Biochemist: The target is an RloB family protein from Ligilactobacillus ruminis.

Target sequence: MSRKSRNKPLSKVITIYCEGESEVAYFKMLGRKYRKLKTIHTDKVKVKSLDANGISILEEAYRQESNKGKKSEEVYVAFDRDDMRDDEVARCVKYANMRGYKILFSSISFEIWILLHFEEVGRQYTNEQLTKKLSGEKYFGTNYAKFKGNSYDKFLYDKVTDAKKNGDKLLKCNANLISDNPYTNISSEIGNIFQTEIF

Starting minibinder sequence: MDEYFKRMLEIAEKMAEASDDKVYDLDDALWDVLLEAAEEGAGSREVLEEIAKAMNDWGDDPSAETFREGGAKAVKVLKRILEEQ

The predicted pose of the binder on its target:
């Protein structure tokens, strides 16, 4: 084995740090979906769960990146608004900008993005309402609270085109990451993250 | 070099027989070892792409069953590669 026996590095290493296992499961599904369109020597998308939220998840992402031998070329941090105030969200945006990170952000929660796979969203939901709605037969057909963290492939793999369309429509109406609810910018970023224009 | 392929084979064998709630984690693990092998220069590009093609051959309609089939196809390819070494 020579010092040059390694394959050429992937063209781009992207890391997505996630607040919870639902986000991890979802972005891993997208990784499985879009790797089929590529050879193994193309872009690498890593998905990791961090047990933190808000500004703390951004700080932990920085710590993780600082301890890596091979730095990510792009860093995304996925987390929910939940009950944060606008000034708390603004601090997260400022911190992310300072580190050159991008935020994958959903108000009130990631489940807004999940719901967009099935239908347009034009009103606000509480987390309890989202959980109840997603449990319905038209959606997951089982207790969604117990489902969270399991694989989305069976339910969502073939619906990503719809989610992109519905998410882009919502984003046109509700474009303010800091103040709008419902909000999600995931639809606008998946093409860049996964290097695809086919959804 | 045989170490990466033996690790991939062990995972692929489990994947081929996995329950629905385990198969996706095993697929992710198999893919991670494949990428690690690629980064470390274990095996030729052609060999690694053959394994990737086998495990990703689940059509347009992913399911636990088609992922198990991908594992079985990867087992077949990996066994051949290990026998040729």

Structural biologist: Every structure and outcome here is a computed prediction, with no experiment to confirm it.

Biochemist: Do L34M, A38I and L48E together hurt binding?

Structural biologist: Yes, they are predicted to, so the starting design stays. Binder Leu34 in helix 2 and Leu48 in helix 3 both rest against target Ile40, which binder Ala38 grazes. None of the replacements keeps a steady contact. Binder Asn56 also loses its hydrogen bond to target Arg35, although binder Asp28 gains a salt bridge there. Lost hydrophobic cover for Ile40 is a plausible cause, but no single mutation can be blamed.

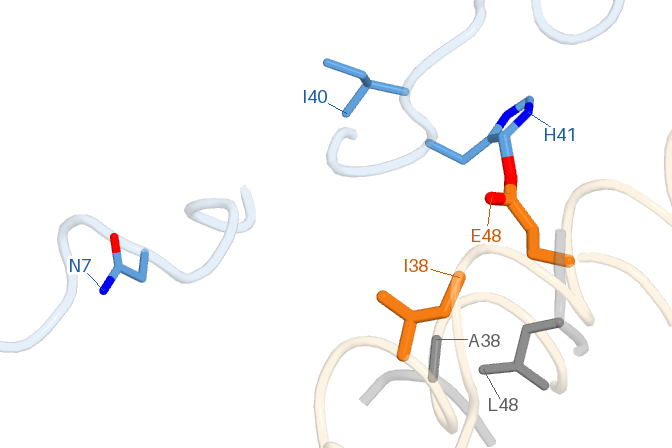
L48E and A38I near target Asn7, Ile40 and His41, with old side chains gray, new ones orange and target residues blue. Dashes in these pictures mark polar contacts in a single prediction; some don't hold up in repeat predictions, and the text doesn't count them.

Biochemist: What would you expect L35Q to do to the strength of binding?

Structural biologist: Probably strengthen it. In helix 2, binder Leu35 only brushes target Ile40 and Lys44. Glutamine lies against Lys44 and hydrogen-bonds to the backbone of target His41 and Asp43. Its amide seems to suit backbone polar groups that leucine cannot satisfy. This variant becomes the best design so far.

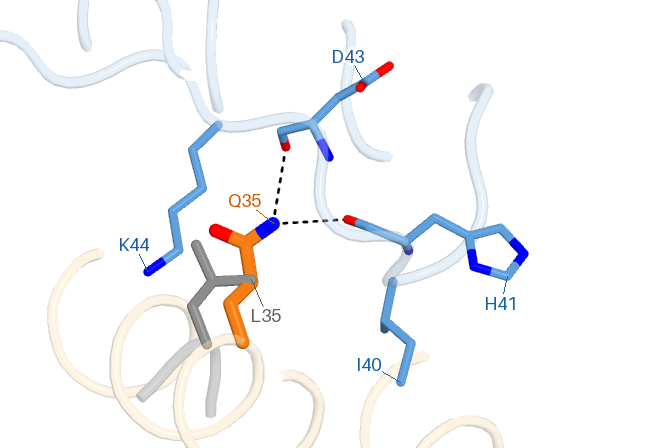
L35Q with target Ile40, His41, Asp43 and Lys44.

Biochemist: After E39I, does the binder hold the target more or less avidly?

Structural biologist: Apparently neither, as modelled. Binder Glu39 in helix 2 forms salt bridges with target Lys44 and Lys70, whereas isoleucine leans on target Thr42. The new packing may offset the lost charge pairs. The mutation is not kept.

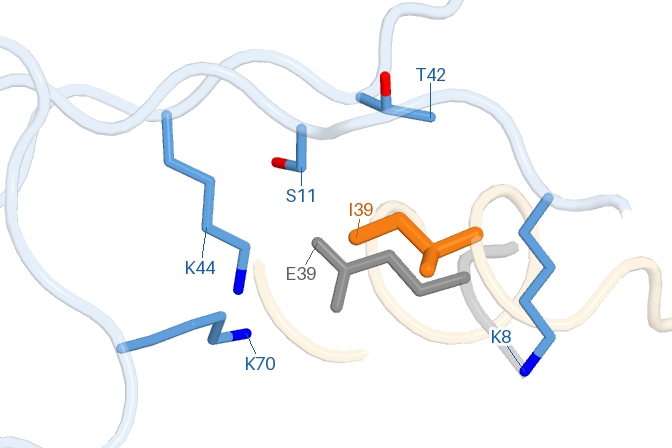
E39I with target Thr42, Lys44 and Lys70.

Biochemist: Gain, loss or no change from W58Y?

Structural biologist: No predicted change, so tryptophan stays. Binder Trp58 sits in a loop, against target Arg35 and Lys36. The smaller tyrosine ring keeps only the Lys36 contact, suggesting that touching Arg35 from here adds little.

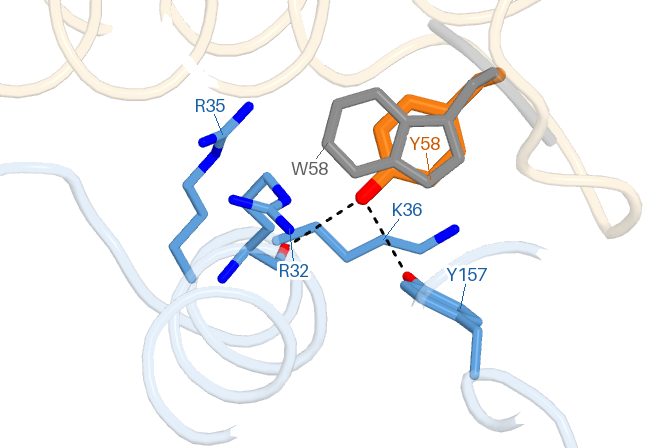
W58Y with target Arg32, Arg35, Lys36 and Tyr157.

Biochemist: How should Y24S rank against the best design so far?

Structural biologist: Level with it in predicted binding, and it is not adopted. Binder Tyr24 in helix 2 lies against target Arg32, Ser151 and Asp153, while serine just skims the first two. The ring appears dispensable despite those contacts.

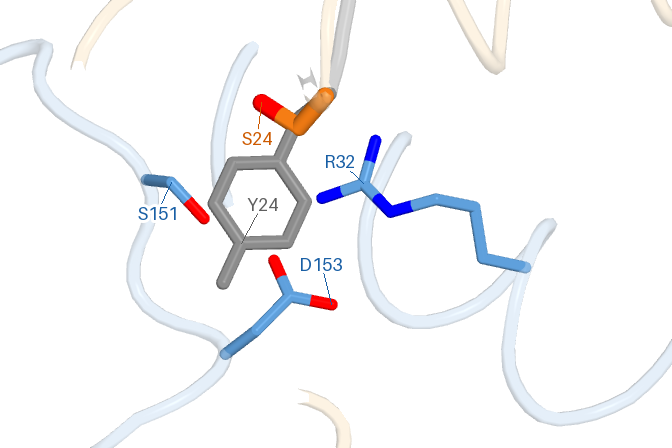
Y24S with target Arg32, Ser151 and Asp153.

Biochemist: Does A38I on its own hurt binding?

Structural biologist: No, computed binding is essentially unchanged, and alanine stays. Binder Ala38 in helix 2 hardly reaches target Ile40. Isoleucine meets both Ile40 and target Thr42, but binder Leu34 loses its hold on Ile40, so one hydrophobic contact may simply replace another.

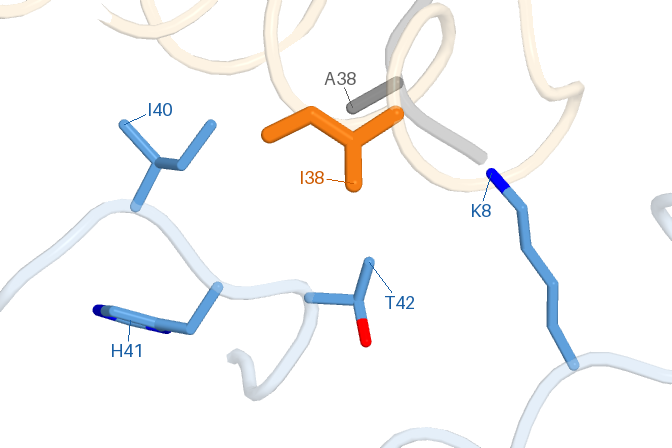
A38I with target Ile40, His41 and Thr42.

Biochemist: What would you expect from P62I, if anything?

Structural biologist: Probably no effect on binding. Binder Pro62, in the loop, rests on target Tyr157. Isoleucine keeps that contact and adds target Asp153, but a carboxylate may offer little to a hydrocarbon side chain. Proline remains.

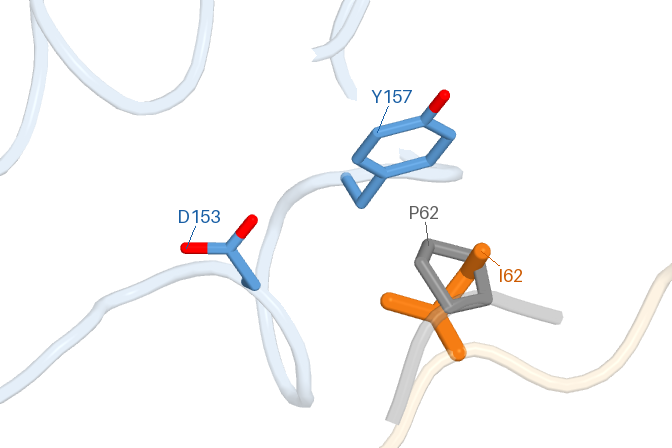
P62I with target Asp153 and Tyr157.

Biochemist: Is binding tighter or looser after E39L?

Structural biologist: Neither, by the prediction, so it is set aside. Like isoleucine, leucine trades the salt bridges to target Lys44 and Lys70 for contact with target Thr42. Binder Glu40 also pairs with target Lys8, without a net benefit.

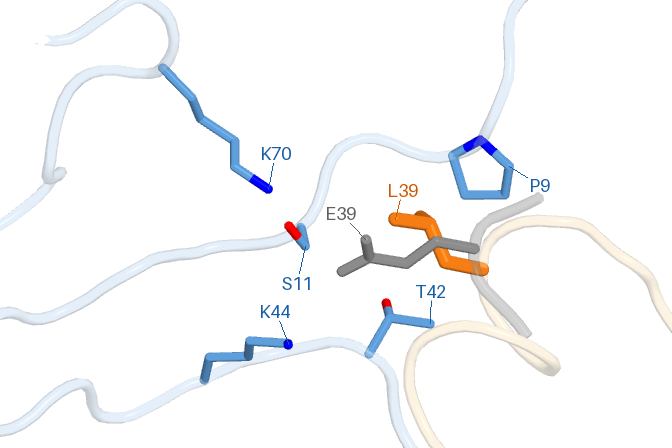
E39L with target Thr42, Lys44 and Lys70.

Biochemist: Does G59E bring a gain, a loss or no change?

Structural biologist: No change in modelled binding, and glycine stays. The backbone of binder Gly59, in the loop, hydrogen-bonds to target Lys36. Glutamate only grazes that lysine, forming no salt bridge. Binder Trp58 takes up a backbone hydrogen bond to Lys36 while leaving target Arg35, so the loop seems to compensate.

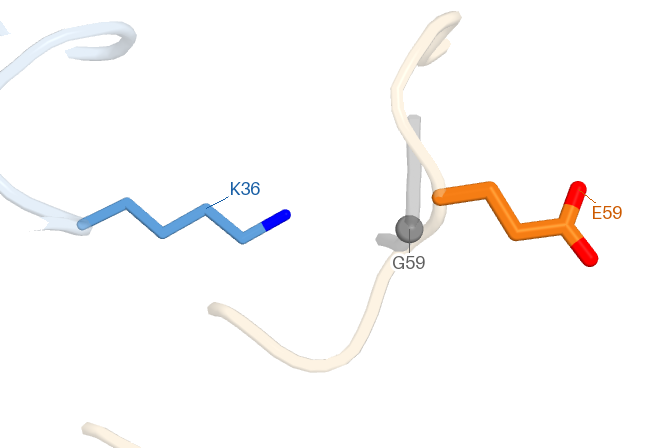
G59E with target Lys36.

Biochemist: Where does a variant with W31E, M55E and N56Y rank?

Structural biologist: Far below the best design so far in predicted binding, so it is dropped. Beforehand, binder Trp31 in helix 2 lies against target Arg35 and Ile40, binder Met55 in helix 3 brushes Arg35, and binder Asn56 in the loop hydrogen-bonds to it. Afterwards, the binder cannot be placed reliably. Disturbing the arginine's partners together may be the cause, though their shares cannot be separated.

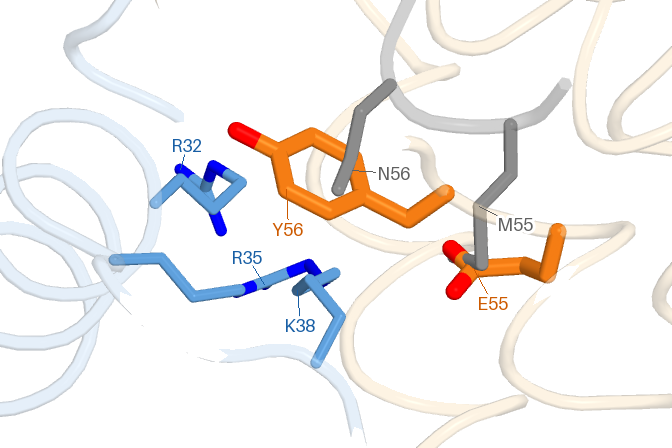
N56Y and M55E with target Arg32, Arg35 and Lys38.

Biochemist: Does A38W hurt binding?

Structural biologist: No, it is predicted to stay about the same. Where alanine scarcely meets target Ile40, tryptophan settles against Ile40 and target Thr42, while binder Trp58 loses contact with target Arg35. Binder position 38 appears to accept bulk without profiting from it, and alanine is retained.

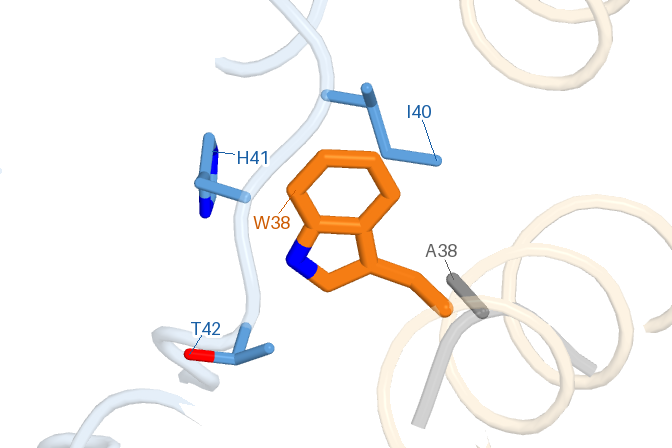
A38W with target Ile40, His41 and Thr42.

Biochemist: What would you expect Y24E, E39Q and D60N to do together?

Structural biologist: Weaken binding greatly, going by the prediction, so none is kept. The binder gives up Tyr24's packing against target Arg32, Ser151 and Asp153, Glu39's salt bridges, and the charge of loop residue Asp60, which grazes target Lys36. No trustworthy bound arrangement emerges, so there are no new contacts to explain it. Other mutations at 24 and 39 are tolerated, so losing those old contacts seems an incomplete explanation.

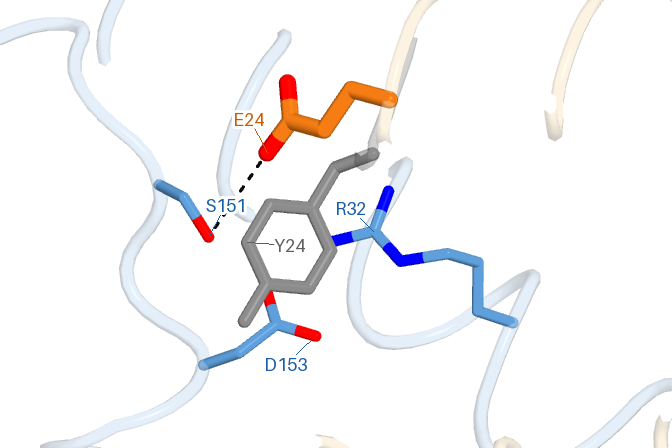
Y24E with target Arg32, Ser151 and Asp153.

Biochemist: After E39A, does the binder bind more or less avidly?

Structural biologist: More avidly, the prediction suggests, and E39A joins L35Q in the best design so far. Alanine gives up the salt bridges to target Lys44 and Lys70 and sits against target Thr42. Isoleucine and leucine make the same exchange without a gain, so I infer that small size matters, perhaps by letting helix 2 settle more comfortably.

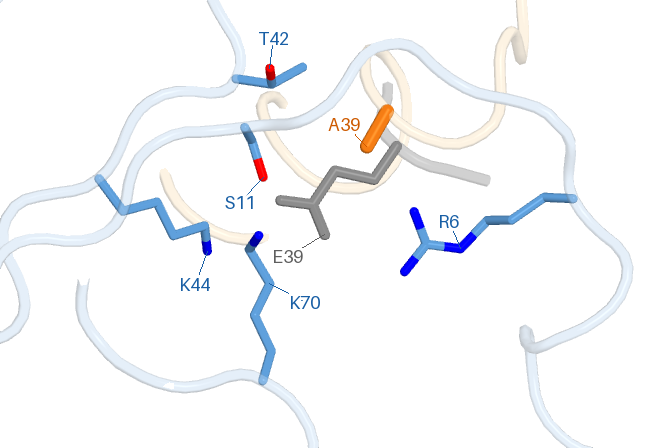
E39A with target Thr42, Lys44 and Lys70.

Biochemist: Gain, loss or no change from Y24A, D27N and W58L together?

Structural biologist: A predicted gain, and all three are carried forward. Binder Ala24 only skims target Arg32 and Ser151, where tyrosine makes fuller contact. At binder position 27 in helix 2, a salt bridge to target Arg35 becomes a hydrogen bond. Binder Trp58, by now touching target Arg35 and Lys36 and hydrogen-bonding to target Tyr157, gives way to a leucine that just brushes Arg32 and Tyr157.

The binder shifts, bringing its Asp28 against target Arg32. Binder Gln35 and Arg45 lose hydrogen bonds to the backbone of target His41 and Ile40 respectively, and binder Ala52 eases off Ile40. These changes are mostly losses and do not explain the gain. Removing large rings might allow better seating, but no one mutation can take the credit.

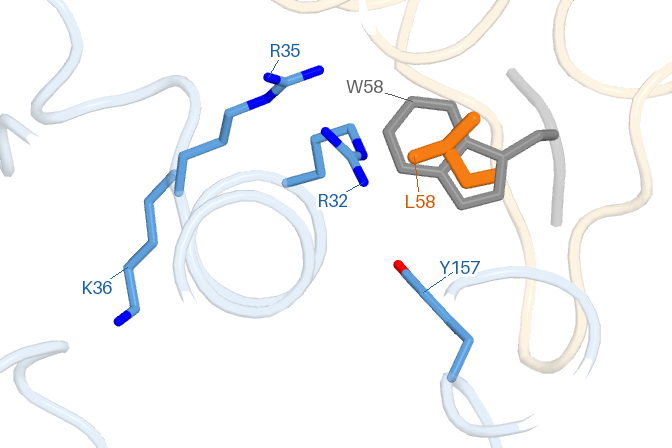
W58L with target Arg32, Arg35, Lys36 and Tyr157.

Biochemist: How does a variant with D21H, Q35W and K53W rank?

Structural biologist: Far below the best design so far in computed binding, and it is discarded. Binder position 21, in a loop, makes no lasting contact either way, and position 53 in helix 3 loses a faint touch on target Leu37. Binder Trp35 lies against target Ser11 and Lys44, in place of glutamine's hydrogen bond to the backbone of target Asp43.

The binder moves and finds some new packing, but its Glu40 parts from target Lys8 and its Asn56 loses the hydrogen bond to target Arg35. Those polar links may be worth more than the added packing, though the mutations cannot be judged separately.

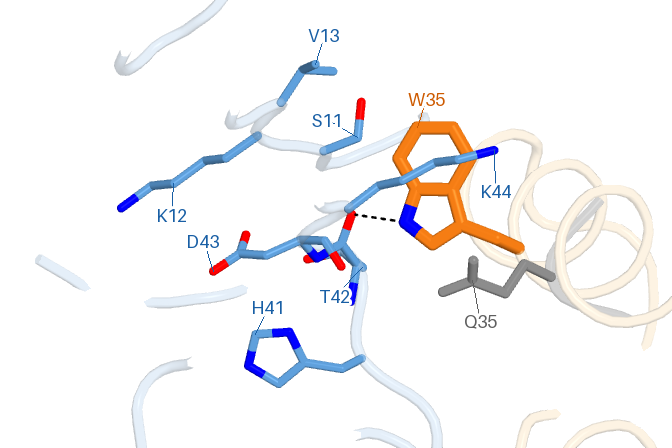
Q35W with target Ser11, His41, Asp43 and Lys44.

Biochemist: Does A52K hurt binding?

Structural biologist: Yes, severely in the prediction, so alanine stays. Binder Ala52 in helix 3 lightly touches target Leu37 and Ile40. Lysine reaches target Lys36 and Ile40 and hydrogen-bonds to the backbone of target Lys38. Despite these and other new contacts, the binder shifts, again breaking the links from its Glu40 and Asn56 to target Lys8 and Arg35. A long, positive side chain probably fits poorly beside this lysine-rich target loop.

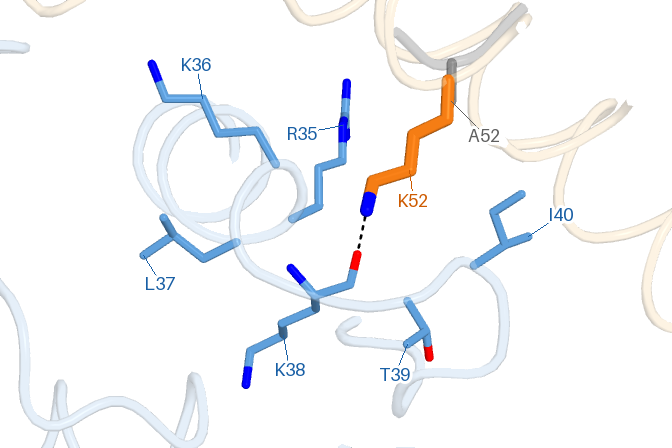
A52K with target Lys36, Leu37, Lys38 and Ile40.

Biochemist: What should D60P do to the strength of binding?

Structural biologist: It is expected to weaken it, and is not kept. Aspartate and proline alike only graze target Tyr157 and Asp158, so the local contacts offer no explanation. Proline restricts the backbone and might alter the binder's loop, and farther away binder Glu40 loses its salt bridge to target Lys8.

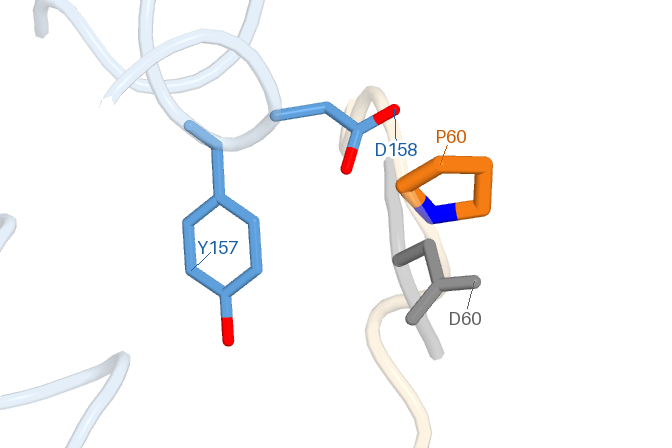
D60P with target Tyr157 and Asp158.

Biochemist: After N56D, is binding more or less avid?

Structural biologist: Less avid, as modelled, so asparagine stays. This binder loop residue exchanges its hydrogen bond to target Arg35 for a salt bridge, while binder Glu40 again separates from target Lys8. Binder Asp28 already pairs with Arg35, so another carboxylate may not repay the cost of shedding its water.

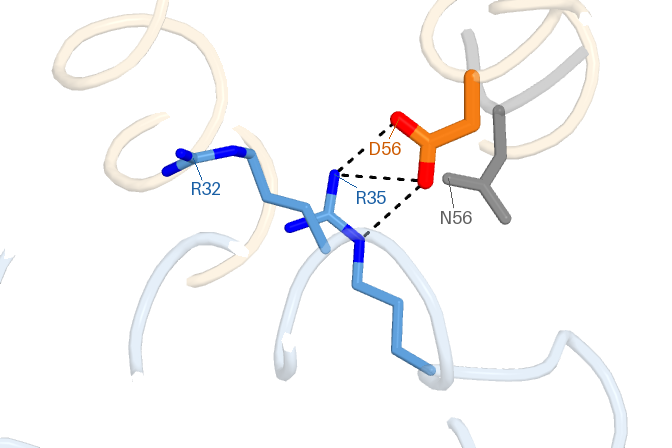
N56D with target Arg32 and Arg35.

Biochemist: Which design is best overall?

Structural biologist: The one carrying Y24A, D27N, L35Q, E39A and W58L. Its predicted binding is far better than the starting design's, and its interface is modelled with confidence.

Final sequence: MDEYFKRMLEIAEKMAEASDDKVADLNDALWDVLQEAAAEGAGSREVLEEIAKAMNDLGDDPSAETFREGGAKAVKVLKRILEEQ

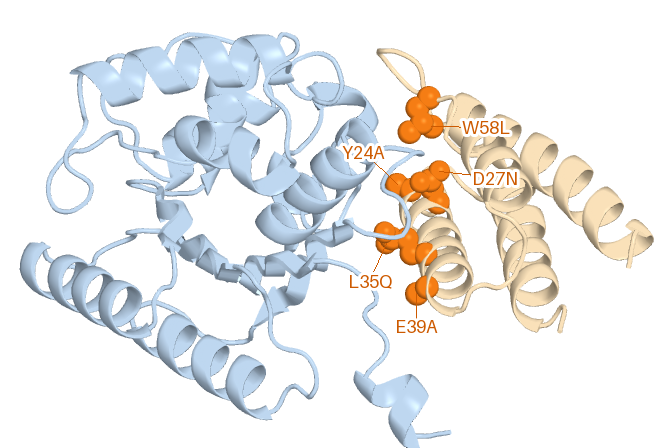
The whole final complex, with the target pale blue, the binder pale orange and side chains that differ from the start as orange spheres.

Biochemist: What does this target want from a binder?

Structural biologist: The predictions favor an interface carried mainly by binder helix 2. Its Asp28 pairs with target Arg32 and Arg35, while neutral amides at binder positions 27 and 56 hydrogen-bond to Arg35. Hydrophobic binder residues Trp31 and Leu34 cover target Ile40, and binder Pro62 and Phe67 add packing, the first on target Tyr157 and the second on target Arg32 and Asp153. Several of these roles rest on the modelled structure, with no single mutation to test them.

The clearest preferences in the binder are glutamine at 35, reaching the target backbone, alanine at 39, and asparagine over aspartate at 56. Smaller residues at 24 and 58 are favored in combination with Asn27. An acid at 40 looks worth preserving, since its bridge to target Lys8 vanishes in several poorer variants, although gaining that bridge does not guarantee improvement.

The predictions disfavor lysine at 52, proline at 60, and changing several partners of target Arg35 or Ile40 at once. Extra bulk at 38 or 62 brings no computed benefit, and neither more contacts nor more salt bridges reliably improve predicted binding, even on this positively charged surface.